# Fitting a minibinder to an Enterobacter isomerase

Let's begin with a methionine. It sits on a helix of our target, an FKBP-type peptidyl-prolyl cis-trans isomerase from Enterobacter, and our 63-residue minibinder surrounds it with hydrophobic side chains.

Here is the target: IELDPAWVMQGLQDMANRQPLRMSRDQVDTIMVTLNEIYMEKAREVRERQQTEGRAYQSAFMKEKGASRDAGSLYRVVDAGRGKRIKASDMVTLSVSGTLPDGTVFDGSGQSGQSKTAKVGALMPAVAIGLQKISRGGHIKVVVPPEKGYGDAGLPPVIPGGATLIFDITVADEG

And here is the starting binder: MFDFKKYELLVGKASKKFKKAVKKVYKLYEKFISSGDYDEDDLELFEKYFQLFIKLIQIKFLS

Every structure and effect we discuss is a model's prediction, untested by experiment.

That methionine is the target's Met15. The binder's second and third helices cover it and the neighboring helical surface, while the first reaches a target loop around Pro157. Each variant alters the working design, our best so far, and is compared with it.

## 1. G12S

We start in the binder's first helix, where Gly12 has no lasting target contact. Serine brings a predicted gain, and we keep it. It makes no lasting contact either, but binder Leu9 and Ile57 now reach target Leu155 and Pro157, respectively. Perhaps replacing flexible glycine steadies the helix.

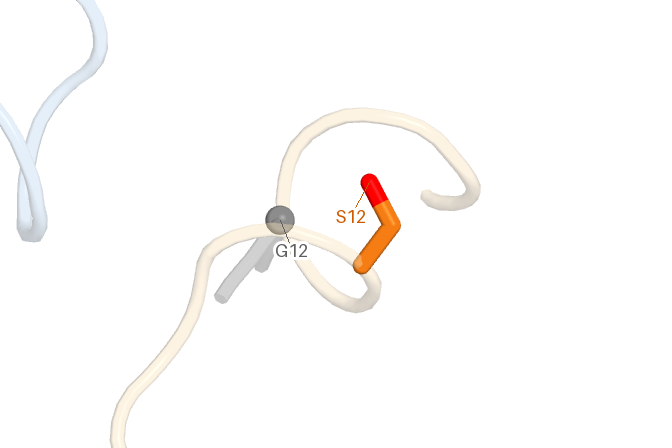
G12S, with the old residue gray and the new orange; target residues, otherwise blue, are too distant to appear. In every panel, a dashed line is a polar contact in that particular model; the text counts only contacts that most of the models share.

## 2. F18I and D41V

Binder Phe18, in helix two, grazes target Pro157, and binder Asp41, in helix three, grazes target Arg25. With both changed, predicted binding is weaker. Isoleucine loses touch, while valine still brushes Arg25. Removing a negative charge near arginine may hurt, but we cannot separate the changes.

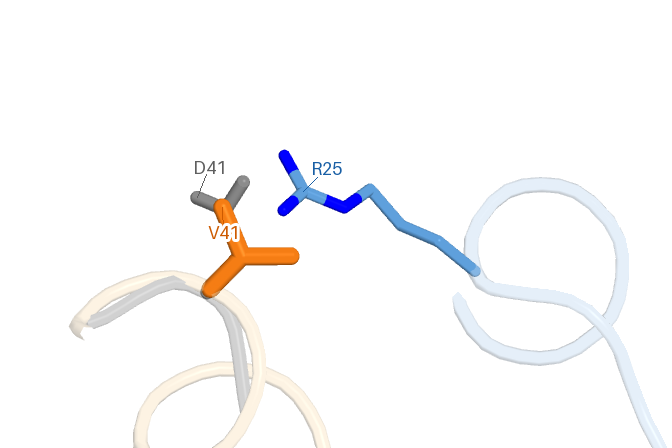
D41V beside target Arg25.

## 3. F46I

Phe46, in the binder's third helix, rests against target Leu12 and Met15. Isoleucine is predicted to diminish binding. It keeps both partners, so the difference may be shape: a broad ring probably covers them better than a smaller, branched chain.

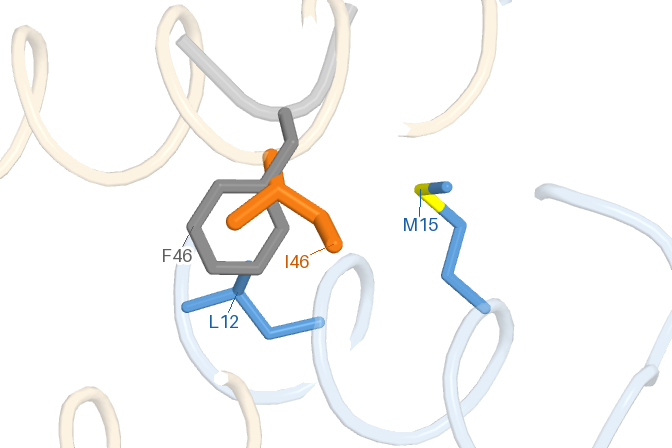
F46I with target Leu12 and Met15.

## 4. D37S

Now to a binder loop, where Asp37 makes a backbone hydrogen bond to target Arg18. The serine variant is predicted to bind more weakly. That bond disappears, leaving a glancing contact. Aspartate's charge may help hold the loop near the arginine.

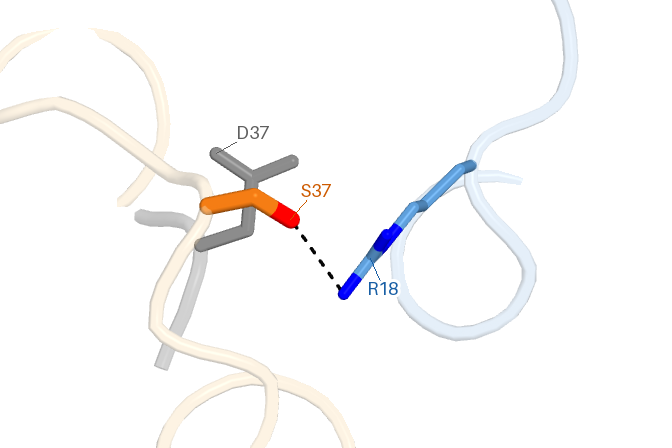
D37S beside target Arg18.

## 5. L10V

Back in helix one, binder Leu10 lies against target Leu155 and Pro157. Shortening it gives a predicted loss. Valine only skims Pro157, suggesting that this loop calls for leucine's reach.

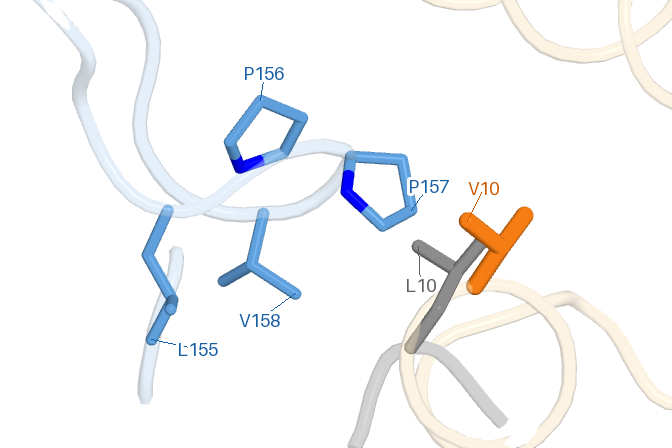
L10V with target Leu155, Pro156, Pro157 and Val158.

## 6. F32Y and K60M

Binder Phe32, in helix two, covers target Met15 and Ala16; binder Lys60, in helix three, meets target Pro5. Changing both leaves predicted binding about level, and we keep neither. Tyrosine shifts to target Arg18, and methionine scarcely reaches Pro5. The changes could be individually neutral or could cancel.

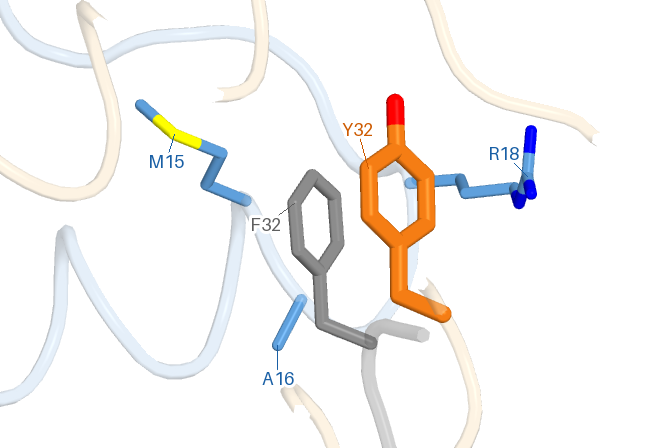
F32Y with target Met15, Ala16 and Arg18.

## 7. L28V

The binder's Leu28, in helix two, spans target Leu12, Gln13 and Ala16. With valine, predicted binding is weaker. Leu12 and Gln13 stay in contact but Ala16 drops out, probably because valine is too short to bridge these helical turns.

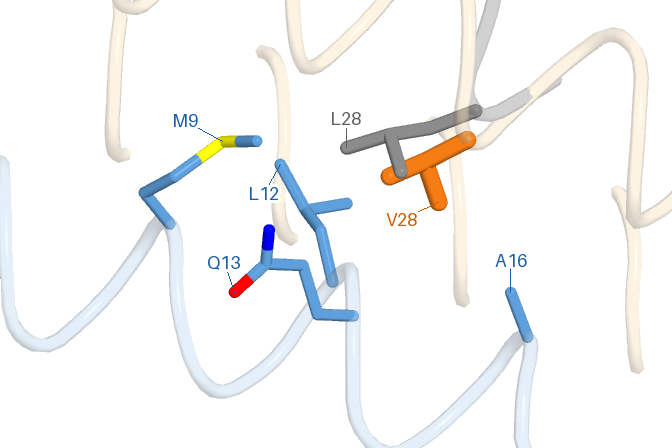
L28V with target Met9, Leu12, Gln13 and Ala16.

## 8. Q58L

In helix three, binder Gln58 touches target Tyr39, Pro156 and Pro157, and hydrogen-bonds to Pro156's backbone. The result for leucine is a predicted loss. It retains Tyr39 and Pro156 but gives up Pro157 and the bond, which may matter in this particular working design.

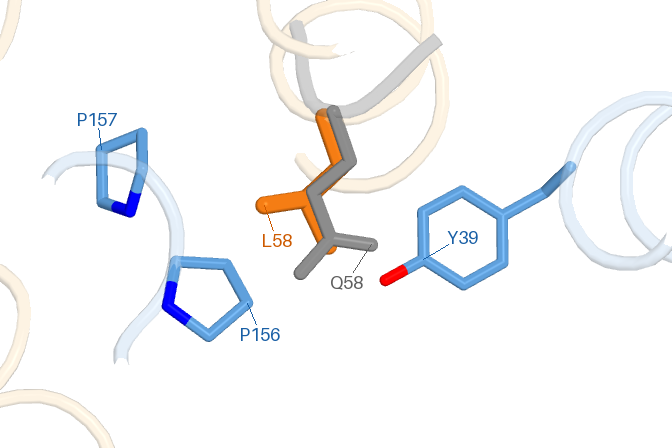
Q58L with target Tyr39, Pro156 and Pro157.

## 9. F32M

We return to binder Phe32, lying over target Met15 and Ala16. Methionine is predicted to boost binding and joins the working design. It holds the same partners, while binder Tyr38 now touches Ala16 and hydrogen-bonds to the backbones of both. A flexible chain plausibly leaves that tyrosine room to settle.

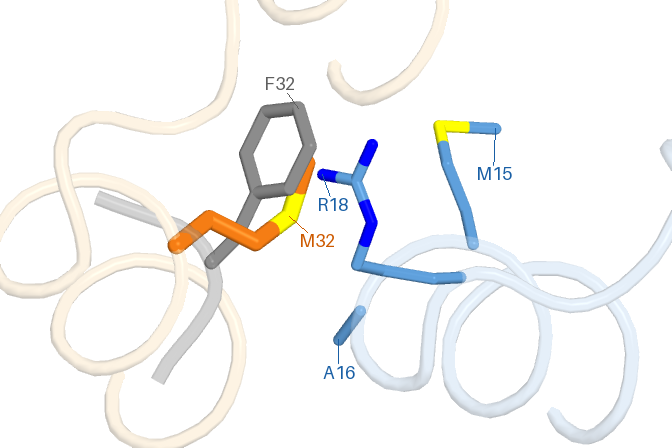
F32M with target Met15, Ala16 and Arg18.

## 10. Q51K

Binder Gln51, in helix three, only brushes target Met32. Predicted binding is essentially unchanged with lysine, so glutamine stays. The new contact is just as faint, suggesting a peripheral position.

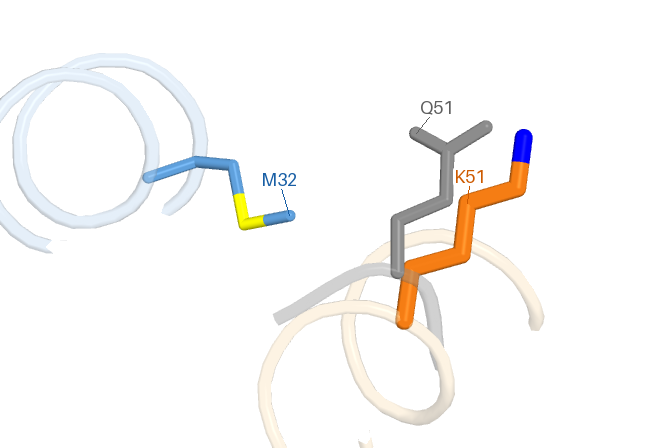
Q51K beside target Met32.

## 11. K24H

From helix two, binder Lys24 leans on target Met9. Histidine is predicted to diminish binding, although it keeps Met9 and adds a hydrogen bond to target Gln13. The cost may lie elsewhere: binder Met32 loses target Met15, and binder Tyr38 no longer packs against target Ala16.

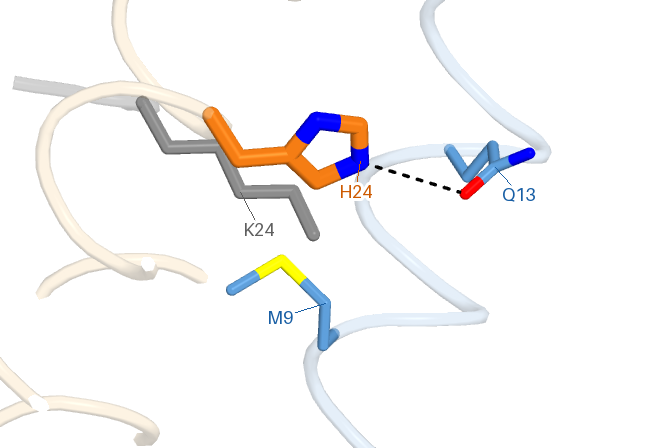
K24H with target Met9 and Gln13.

## 12. L56A

Binder Leu56, in helix three, contacts target Leu3, Pro5 and Leu35. Alanine makes little predicted difference and is not adopted. It keeps Leu3 and Pro5 but loses Leu35. Binder Leu52 now also reaches Leu3, perhaps compensating.

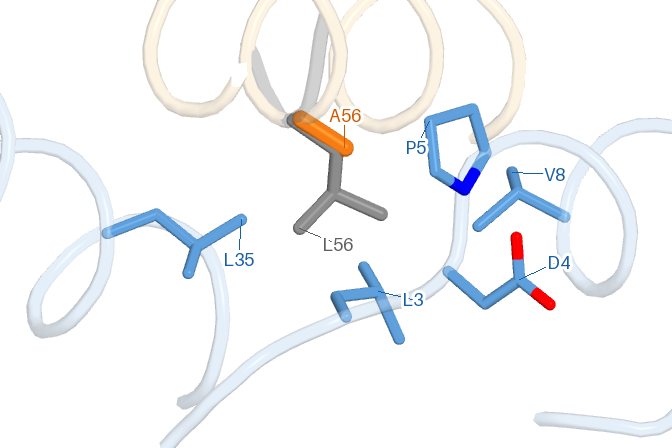
L56A with target Leu3, Asp4, Pro5, Val8 and Leu35.

## 13. L45V

Earlier in that helix, binder Leu45 sits among target Met15, Leu21 and Arg25. With valine, predicted binding holds roughly steady, and the working design stands. Valine loses Met15, but touching Leu21 and Arg25 apparently suffices.

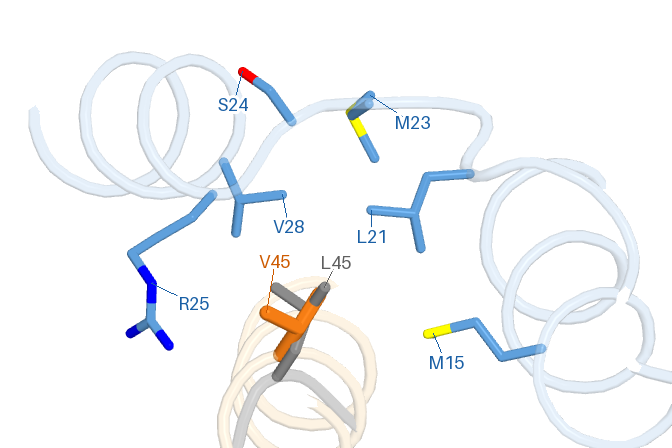
L45V with target Met15, Leu21, Met23, Ser24, Arg25 and Val28.

## 14. F61M

Near the end of helix three, binder Phe61 lies along the target loop from Pro156 to Pro160. This variant is predicted to bind more weakly. Methionine holds only Pro157. Aromatic faces pair well with proline rings, which probably favors phenylalanine here.

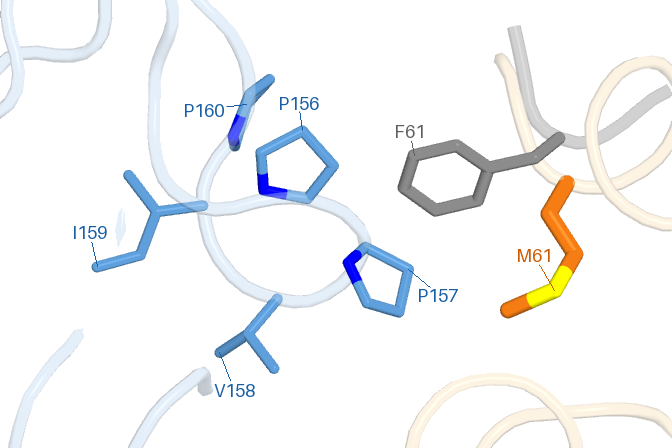
F61M with the target loop from Pro156 to Pro160.

## 15. F18V and Q58L

Binder Phe18 now rests on target Pro157, while binder Gln58 still touches target Tyr39, Pro156 and Pro157 and bonds to Pro156's backbone. The double variant is predicted to bind more tightly, and both changes carry forward. Valine has no lasting contact, and leucine keeps only Tyr39, so the contacts don't explain the gain. Remember that Q58L alone gave a predicted loss. Its effect may depend on F18V or the intervening F32M, and no variant isolates F18V.

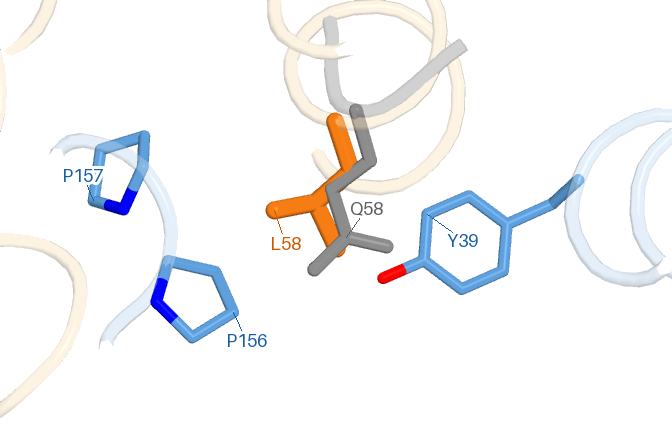
Q58L in this variant, with target Tyr39, Pro156 and Pro157.

## 16. A14L

Ala14, in a binder loop, just reaches target Pro157. Enlarging it produces a predicted loss. Leucine settles against Pro157, but binder Phe61 loses target Ile159 and Pro160. The added bulk may disturb the ring's fit.

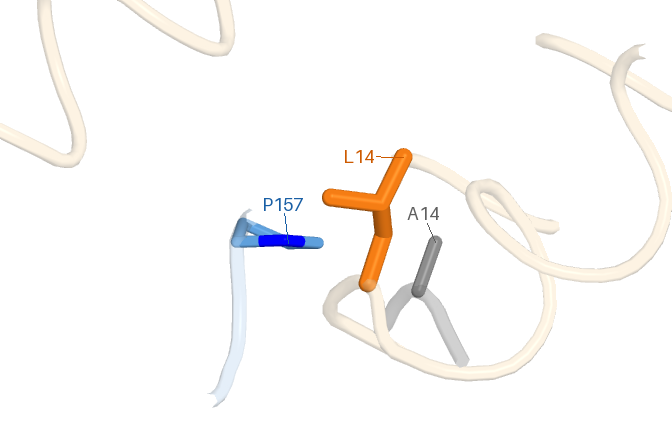
A14L beside target Pro157.

## 17. F53L

Binder Phe53, midway along helix three, touches target Pro5 and Met9. With leucine, predicted binding is much weaker. Only Pro5 remains, and farther off, binder Met32 loses target Met15 and Ala16, while binder Tyr38 loses its bond to Met15. The ring may seat the whole binder against this target helix.

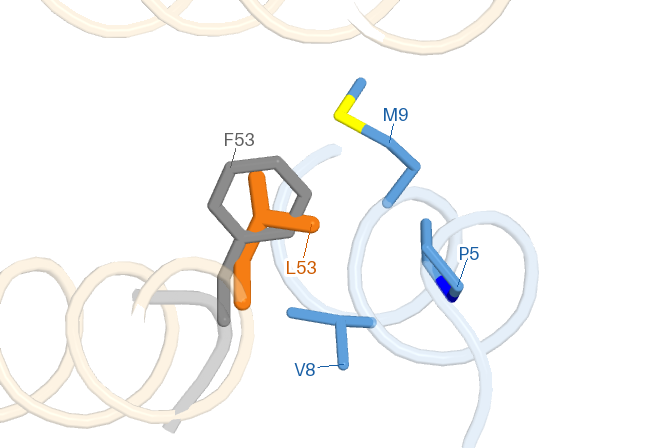
F53L with target Pro5, Val8 and Met9.

## What this target wants

Our best design is variant 15, carrying G12S, F18V, F32M and Q58L. It is predicted to bind far more tightly than the start, with a confidently modelled interface.

Here is its sequence: MFDFKKYELLVSKASKKVKKAVKKVYKLYEKMISSGDYDEDDLELFEKYFQLFIKLILIKFLS

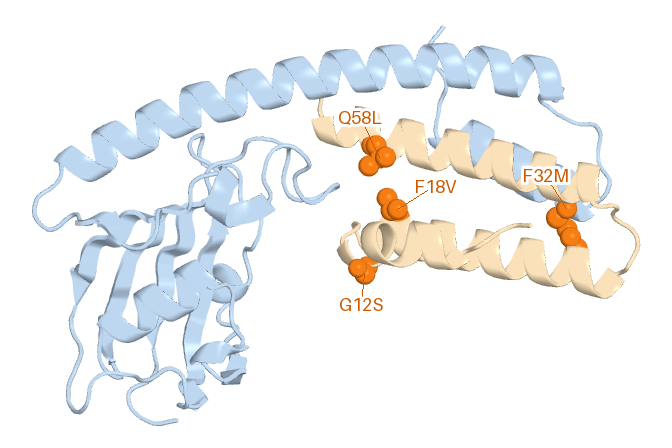
The final complex, with the target pale blue, the binder pale orange and side chains that differ from the start as orange spheres.

So what should we take away? The predictions favor aromatic rings at binder position 53, against target Pro5 and Met9; at 46, against target Leu12 and Met15; and at 61, along the target's proline-rich loop. They favor leucine's reach at binder positions 10 and 28, and flexible methionine at 32, with Tyr38 bonding to the target backbone. Binder Tyr49, Leu52, Lys55, Ile59 and Leu62 also line the modelled interface, though no variant probes them.

Around the edges, the predictions favor the binder's Ser12, Lys24 and Asp37, with Val18 and Leu58 taken as a pair. Binder positions 45, 51 and 56 tolerate the changes tried. The predictions argue against adding bulk at binder position 14, shortening Leu10 or Leu28, and giving up those three rings, above all Phe53.